A helical surface crowded with glutamates poses an awkward chemical problem. Carboxylates give up their water reluctantly, so a binder must offer them charged or hydrogen-bonding partners while also accommodating the valines between them. Here an antibody Fv faced such a site on a NIPSNAP domain-containing protein from Pseudomonas. All structures and binding effects described here were computed, and none was measured.

Target sequence: MITCHVRYVIDPYQLPAFENYSRQWIRVVTRMGGNHHGYFLPAEGANNIAYCLFSFSNLADYERYRSEAEVDPECVELVTQASEQKFILSYERSFLRPVLV

Starting Fv: VH: QVQLQQPGAELVKPGASVKLSCKASGYTFTSYRMNWVKQRPGQGLEWIGNIRPRYGTTNYNERFKSKATLTVDTSSSTAYMQLSSLTSDDSAVYYCARNDKKYNAIAYWGQGTLVTVSA VL: EIVMTQAAPSVPVTPGESVSISCRSSKSVLLGRRLTRLYWFLQRPGQSPQLLIYRASERASGVPDRFSGSGSGTAFTLRISRVEAEDVGVYYCLQTLEIPYTFGAGTKLELK

The two are predicted to dock like this:
């Protein structure tokens, strides 16, 4: 199992837009075969850092998801909204081996 | 069948305003962005802006931000563009054009309205 | 603002021959890894523009396979094989990566 971790730097004045974006991605990743563990938005401390985590069986399955997402109409609309509205300023993606009990 | 119906022509005086209409049919009006595009006679295409009918949110080309105002009436499935303080530079064909989800692109065009600004 | 350049304002062609139309962007129009925000339109005389190509290389529904798009990054080409009389008109490229969306100035295809 491989877990994709994303750290977002977001516009703190556009949190409602980012939250709506997050809810849609949870559903879309799940529809496309991923196990989404949720988005984590600012509550206390820094007001502009968010995280998400989702898993696939391996990197090959993740790559298949990425390739399919590039032509999926829902995914394309979501990335278009983010690009035009600029509520995501930057992000970092990491691939991690989960330790679960 | 997707249709975008625009008036064929508008004759207006300098300094006046005009409100151009684009009546949509054959699809769920609130689900798709509507674009507006200017074409001066014998010249190229210039994107003015777009609107998301469900939310009323707009994007403008900065060059048109003081000239054009985009609105919708969802009850009549009609998009509007108001052009203000008209000059001869505003004489052009104005198209409304709907996005398509498959292409994520401007795919369905009205026939255009010819605006003529004449004293 | 992204500037779209179509260097040739017109291209003469003999029916049955092939032609290529170029478009260059002032910066990459790639969103993410592979979503190229580059489109081609044809405007026939007296008509509204018609979408031909999306994502630089994909034909829109109903567009004949003699039309093909290629290119990446900042350089793009529309190729028309076996040109027909109905292909006469002005060809525009469009980018939608950034607001404002911008068209090239157009390339007129003329029969010799």
């Amino acid at each position: 199992m491989i877990t994709c971790h994303v750290r977002y730097v977001i516009d703190p004045y556009q949190l409602p837009a980012f939250e709506n974006y997050s809810r849609q991605w949870i559903r879309v990743v799940t529809r496309m075969g991923g196990n989404h563990h949720g988005y984590f938005l600012p509550a206390e401390g820094a007001n502009n850092i968010a995280y998400c985590l989702f898993s696939f069986s391996n990197l090959a399955d993740y790559e298949r998801y990425r390739s399919e997402a590039e032509v999926d109409p829902e995914c394309v609309e979501l990335v278009t909204q983010a690009s035009e509205q600029k509520f995501i300023l930057s992000y970092e993606r990491s691939f991690l081996r989960p330790v679960l009990v | 069948q997707v249709q975008l119906q625009q008036p064929g022509a508008e004759l207006v005086k300098p300094g006046a305003s005009v409100k151009l209409s684009c009546k949509a049919s054959g699809y769920t009006f609130t689900s798709y962005r509507m674009n507006w595009v200017k074409q001066r006679p014998g010249q190229g295409l210039e994107w003015i802006g777009n609107i998301r009918p469900r939310y009323g949110t707009t994007n403008y080309n900065e060059r048109f931000k003081s000239k054009a105002t985009l609105t919708v009436d969802t009850s009549s499935s009609t998009a509007y563009m108001q052009l203000s303080s008209l000059t001869s530079d505003d004489s052009a064909v104005y198209y409304c054009a709907r996005n398509d989800k498959k292409y994520n692109a401007i795919a369905y065009w009205g026939q255009g309205t010819l605006v003529t600004v004449s004293a | 603002e992204i500037v779209m350049t179509q260097a040739a304002p017109s291209v003469p062609v003999t029916p049955g021959e092939s032609v290529s139309i170029s478009c260059r962007s002032s910066k990459s129009v790639l969103l993410g890894r592979r979503l190229t925000r580059l489109y081609w339109f044809l405007q026939r005389p007296g008509q509204s523009p018609q979408l031909l190509i999306y994502r630089a290389s994909e034909r829109a529904s109903g567009v004949p396979d003699r039309f093909s798009g290629s290119g990446s990054g900042t350089a793009f080409t529309l190729r028309i094989s076996r040109v027909e009389a109905e292909d006469v008109g002005v060809y525009y490229c469009l980018q939608t990566l950034e607001i404002p969306y911008t068209f090239g100035a157009g390339t007129k295809l003329e029969l010799k």

Binder residues carry the prefix VH or VL, and those without one belong to the target. Numbering runs sequentially along each chain and follows no antibody scheme. In each round a script made replacements in the template, the best design so far.

Round 1 combined VH R52L in CDR-H2 with VL R34F in CDR-L1. The first arginine had only grazed target Q81, while the second lay against E70. Predicted affinity fell sharply, and the variant could not be placed reliably on the target. Losing two positive charges beside an acidic surface may have hurt, but neither replacement could be blamed individually.

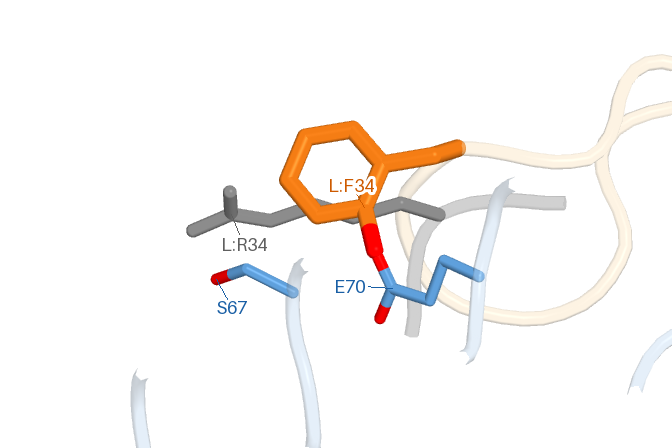
VL R34F is shown near target S67 and E70, with the old side chain in gray, the new one in orange and target residues in blue. Dashes in these pictures mark polar contacts in a single prediction; the text counts only contacts that most of the models share.

Round 2 paired VL L35Q in CDR-L1 with VL Y101F in CDR-L3. The leucine had rested on target V76, and the tyrosine had hydrogen-bonded to E84. The pair was predicted to be strongly deleterious. No dependable binding mode emerged, plausibly because glutamine brought an amide to a nonpolar contact while phenylalanine lacked the hydroxyl that served the carboxylate.

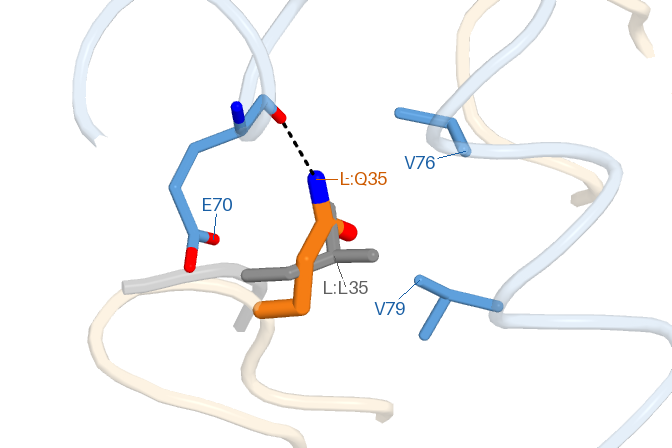
VL L35Q is shown with target E70, V76 and V79.

In round 3 the replacements were VH R33Y in CDR-H1 and VL R33G in CDR-L1. VH R33 had formed salt bridges with target E77 and E84, and VL R33 with E63 and E70. The variant scored far below the template. Its position was uncertain, but neither new residue could form an ion pair, so electrostatic anchoring was probably lost at both ends of the site.

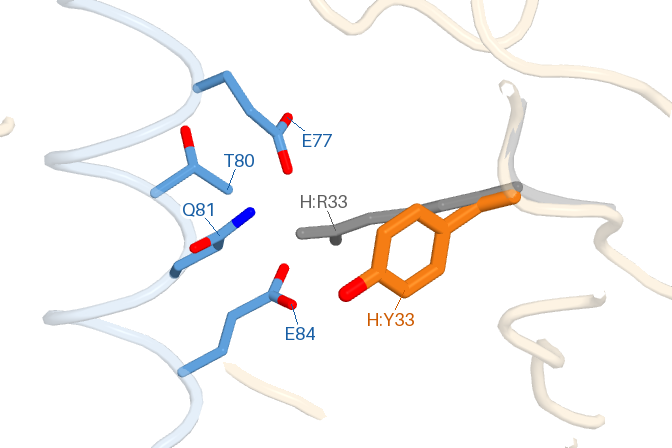
VH R33Y is overlaid on the earlier pose beside target E77, T80, Q81 and E84.

Round 4 made VL R33Y together with VL R55P in CDR-L2. Besides its salt bridges, VL R33 had pressed against E70 and the like-charged R66, whereas VL R55 only brushed E70 and V71. Predicted affinity decreased greatly, leaving no trustworthy structure of the complex. Any relief of repulsion from R66 was perhaps outweighed by lost ion pairs or by proline's constraint on the backbone.

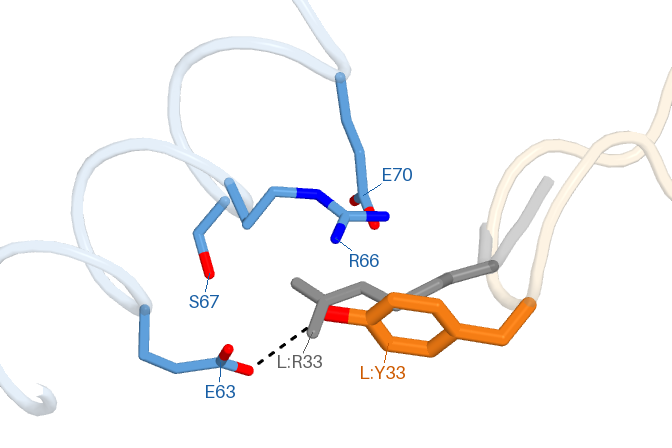
VL R33Y is shown among target E63, R66, S67 and E70.

Round 5 tested VH N104S alone, at a CDR-H3 position that leaned on target V76. The modelled interface deteriorated. Serine made only glancing contact with P73 and V76, although VL R34 gained a hydrogen bond to S67. The shorter side chain probably could not fill the space that asparagine had occupied.

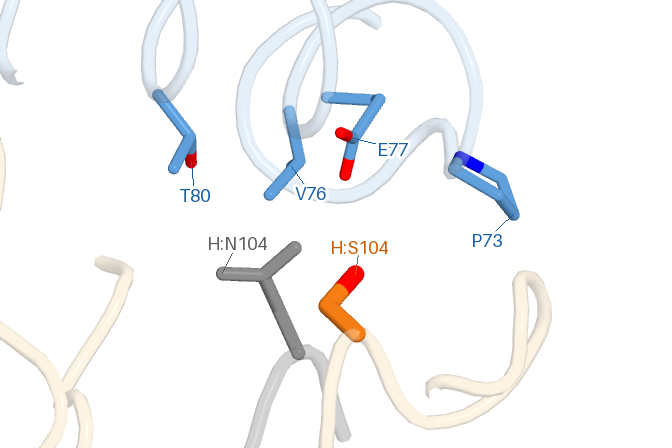
VH N104S is shown with target P73, V76, E77 and T80.

Round 6 brought VL L35I and, in CDR-L3, VL I99M. The original side chains had contacted target V76 and E84, respectively. This combination was predicted to be highly deleterious, and it gave no reliable arrangement to inspect. Both replacements preserved hydrophobicity, which suggested that side-chain shape mattered at one or both positions.

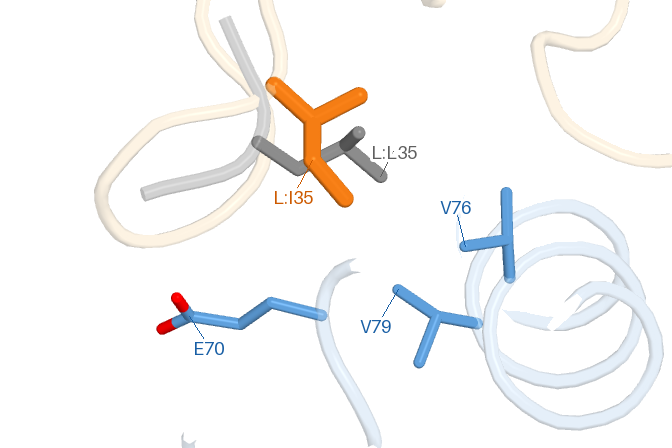
VL L35I is shown beside target E70, V76 and V79.

Round 7 made the single replacement VH R52H, where arginine had lightly touched target Q81. Predicted affinity fell, and the placement of the Fv became uncertain. So slight an original contact did not explain the loss, though longer-range attraction to the acidic surface may have contributed.

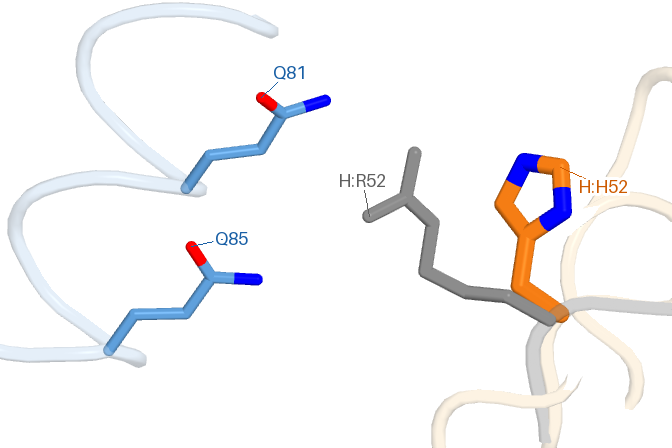
VH R52H is superimposed on the earlier pose near target Q81 and Q85.

Round 8 joined VH R52M to VL Y101F, altering the marginal contact with target Q81 and the hydrogen bond to E84. The variant scored far below the template and had no well-defined binding mode. Both variants lacking this tyrosine hydroxyl had now fared badly, consistent with a useful bond to E84, but each carried a second replacement.

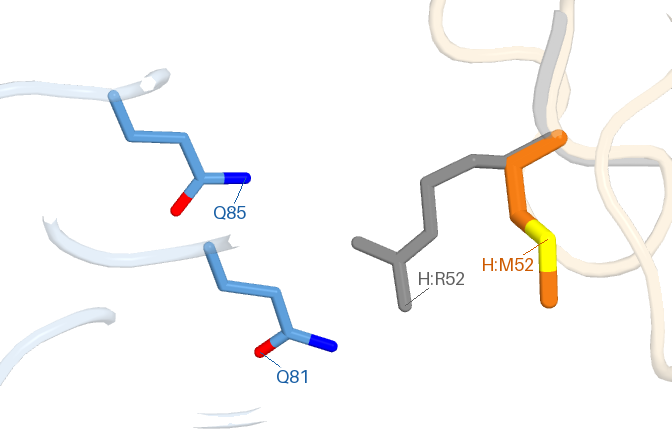
VH R52M is laid over the earlier pose with target Q81 and Q85.

In round 9, VH R33Y came with VL L31T in CDR-L1. The arginine had bridged target E77 and E84, and the leucine had covered V79 and S83. A large decrease in predicted affinity followed. The new contacts could not be established, but lost charge pairing and reduced nonpolar coverage were both plausible causes.

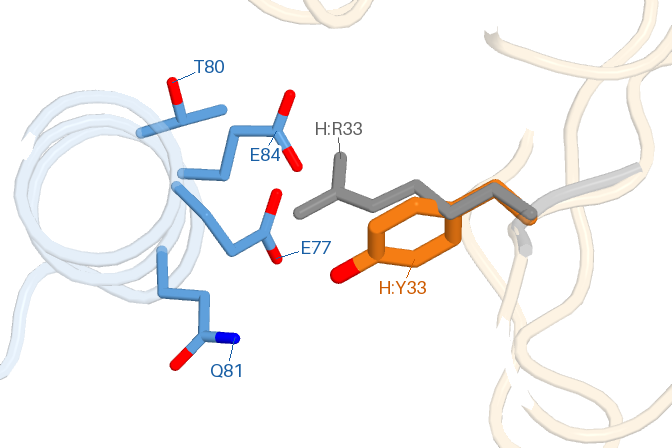
VH R33Y is placed on the earlier pose among target E77, T80, Q81 and E84.

Round 10 changed two CDR-L1 leucines through VL L31D and VL L35M. The first had sat against target V79 and S83, the second against V76. The modelled interface deteriorated severely, with no credible placement of the Fv. Aspartate seemed ill suited to a valine surrounded by glutamates, although methionine's share was unknown. The starting design was still the template.

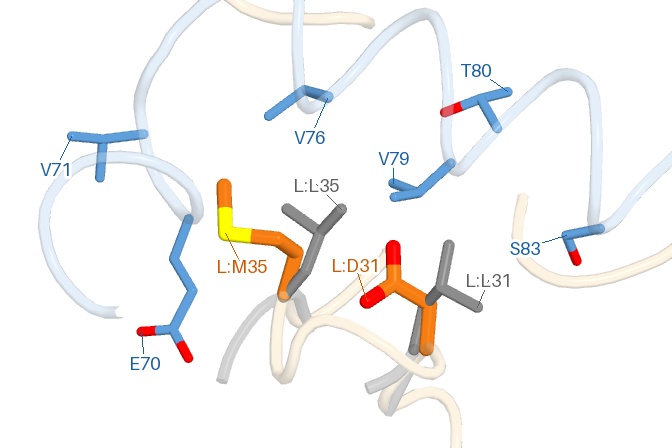
VL L31D and VL L35M are overlaid on the earlier pose with target E70, V71, V76, V79, T80 and S83.

Round 11 combined VH R52Y with VL L31F. The arginine had skimmed target Q81, and the leucine had contacted V79 and S83. Predicted affinity rose, and both replacements entered the template. VH Y52 still only grazed Q81, while VL F31 lay on V79. Elsewhere, VH N50 gained a hydrogen bond to E84 and VH Y55 settled against P16 and A17. The benefit may have come from a reseated CDR-H2, a broader nonpolar face over V79, or both. Evidently a positive charge at VH position 52 was not essential.

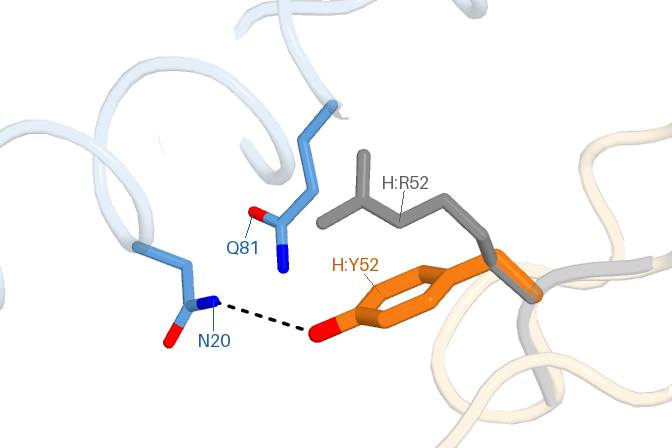
VH R52Y is shown near target N20 and Q81, with the earlier binder overlaid on the variant's pose.

Round 12 introduced VH T57L in CDR-H2 and VL R37T in CDR-L1. The threonine had touched target Q85, and the arginine had hydrogen-bonded to T80. The pair was predicted to be strongly deleterious and was dropped. VH L57 still met Q85, but VL T37 made no lasting contact. Backbone hydrogen bonds from VL R33 and VL R34 to E70 disappeared, VL R34 switched its salt bridge from E68 to E70, and VH R54 reached N20. Threonine was probably too short for T80, and its arrival may have unsettled CDR-L1, though it was not tested alone.

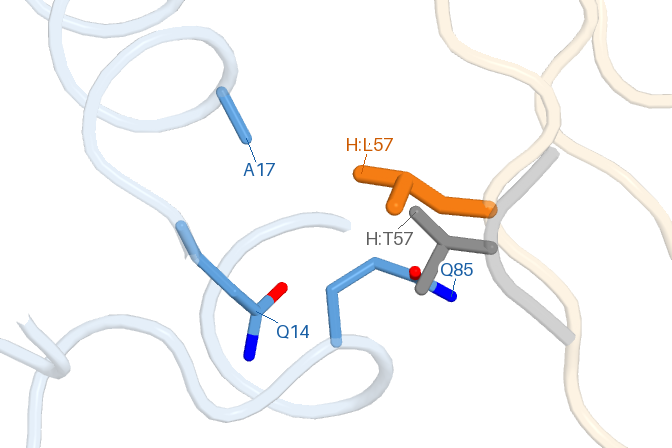
VH T57L is shown with target Q14, A17 and Q85.

Round 13 tried VH N104S on the current template, in which asparagine both contacted target V76 and hydrogen-bonded to the backbone of P73. Predicted affinity decreased. Serine merely brushed P73, V76 and E77, apparently lacking the reach to keep the backbone bond.

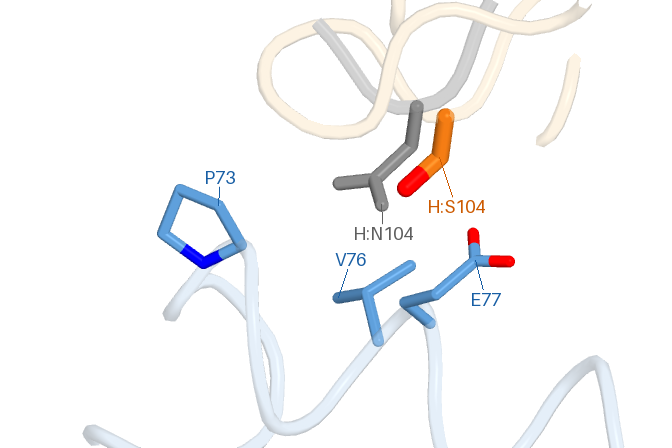
VH N104S is shown beside target P73, V76 and E77.

Round 14 made VL I99L, where isoleucine had rested against target E84. The variant scored above the template and took its place. Leucine kept the contact with E84, while VL R34 lost its packing against E70. These contacts did not explain the gain, although moving the branch point away from the backbone may have eased the local fit.

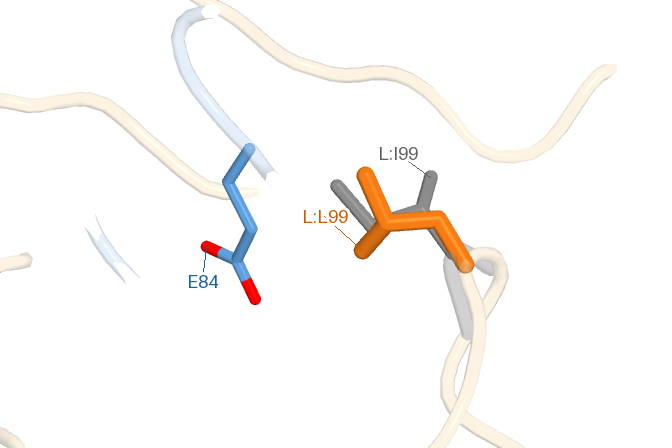
VL I99L is shown next to target E84.

Round 15 paired VH K101N with VH N104S, both in CDR-H3. The lysine had lain along target E77, and VH N104 had engaged V76 and the P73 backbone. The modelled interface deteriorated. The new residues retained contact with E77 and V76, respectively, and VL R34 regained its packing against E70. The bond to P73 was gone, however, and was the likeliest cost given the earlier results with serine.

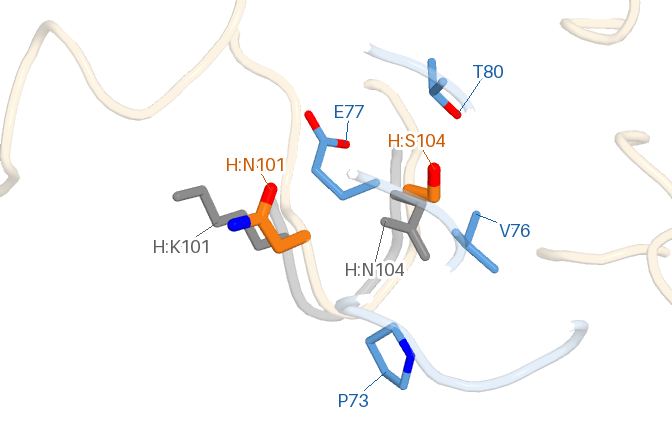
VH N104S and VH K101N are shown with target P73, V76, E77 and T80.

In round 16, VH N99V in CDR-H3 accompanied VH N104S. VH N99 had made no consistent target contact, whereas VH N104 held P73 and V76. The variant scored below the template. Valine just reached E77, and serine touched V76 and hydrogen-bonded to E77. That new bond apparently did not compensate for the one lost to P73, though valine may have carried its own cost.

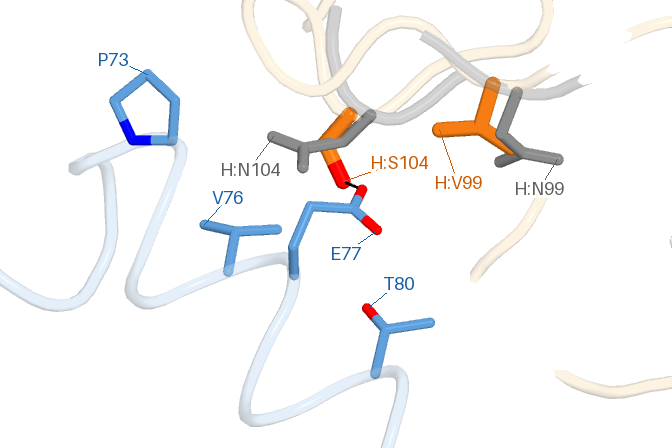
VH N104S and VH N99V are shown near target P73, V76, E77 and T80.

Round 17 tested VH K101N by itself, replacing the lysine that lay against target E77. It was predicted to be neutral, and the template kept lysine. Asparagine made the same contact, suggesting that charge mattered little here and that VH N104S accounted for the loss in round 15.

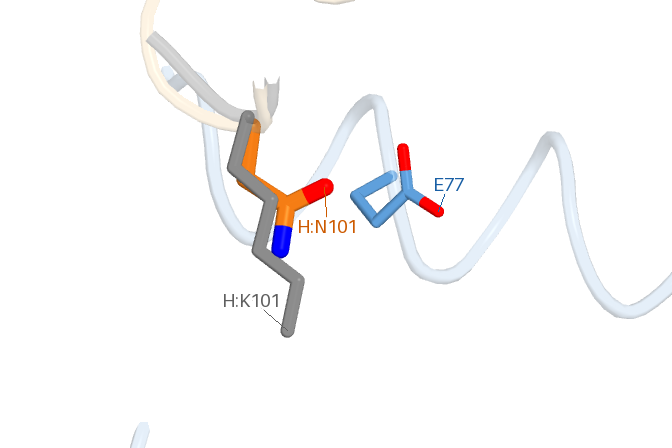
VH K101N is shown beside target E77.

Round 18 combined VH Y55L in CDR-H2 with VL R34I. The tyrosine had covered target P16 and A17 and hydrogen-bonded to the P16 backbone. The arginine had contacted S67 and V71, formed a salt bridge with E68, and hydrogen-bonded to S67 and, through its own backbone, to E70. Predicted affinity increased, and both replacements were kept. VH L55 nestled against A17 and N20, and VL I34 against V71. The VH T58 backbone gained a hydrogen bond to Q85, and VH N59 bonded to E84 and Q85, while VH N50 and VH Y52 gave up the contacts they had by then with E84. Aliphatic side chains may have suited these nonpolar spots, or the rearranged CDR-H2 bonds may have helped; the two replacements were not tested separately.

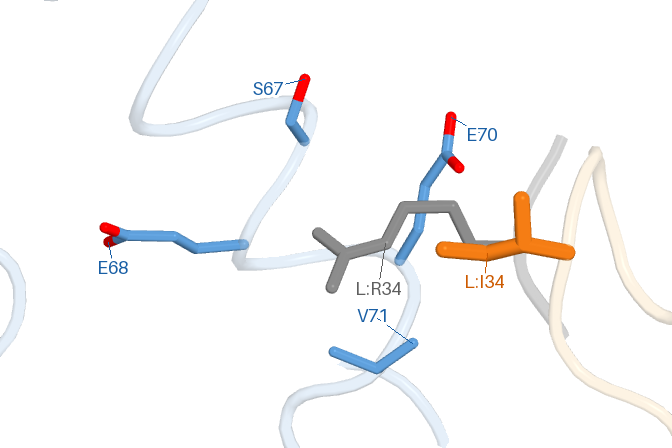
VL R34I is shown with target S67, E68, E70 and V71.

The best design overall carried VH R52Y, VH Y55L, VL L31F, VL R34I and VL I99L. Its predicted affinity was far above that of the start, and its interface was modelled with confidence.

Final Fv: VH: QVQLQQPGAELVKPGASVKLSCKASGYTFTSYRMNWVKQRPGQGLEWIGNIYPRLGTTNYNERFKSKATLTVDTSSSTAYMQLSSLTSDDSAVYYCARNDKKYNAIAYWGQGTLVTVSA VL: EIVMTQAAPSVPVTPGESVSISCRSSKSVLFGRILTRLYWFLQRPGQSPQLLIYRASERASGVPDRFSGSGSGTAFTLRISRVEAEDVGVYYCLQTLELPYTFGAGTKLELK

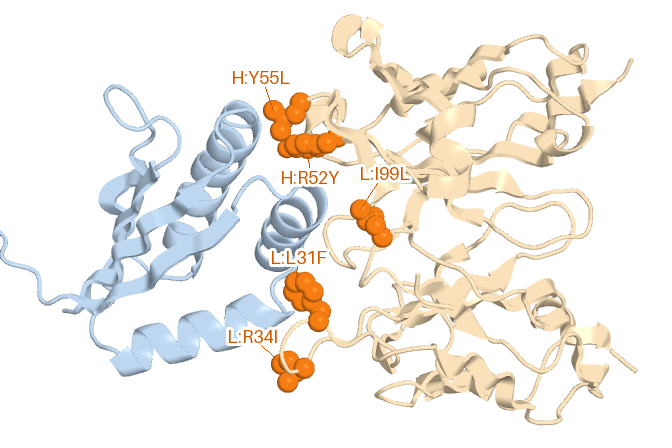
The whole final complex is shown with the target in pale blue, the binder in pale orange and side chains that differ from the start as orange spheres.

The predictions favored a binder that placed its charges and hydrogen bonds precisely. VH R33 paired with target E77 and E84, and VL R33 with E70, while VL R37 reached T80 and the hydroxyl of VL Y101 met E84. Variants that replaced these residues fared badly, though always with a second replacement present. The cleanest evidence supported asparagine at VH position 104, long enough to engage both V76 and the P73 backbone, and leucine over isoleucine at VL position 99.

Around these anchors, the favored design set nonpolar side chains against nonpolar patches: VL F31 on V76 and V79, VL I34 and VL L35 on V71, and VH L55 on A17. VH Y52 lay against Q81, with VH T58 and VH N59 bonding to Q85. The predictions argued against serine at VH position 104, histidine at VH position 52 and, less directly, polar residues at VL positions 31 and 35 or the removal of the anchoring arginines. Positive charge was not needed everywhere, since the best design shed two arginines even against this acidic surface.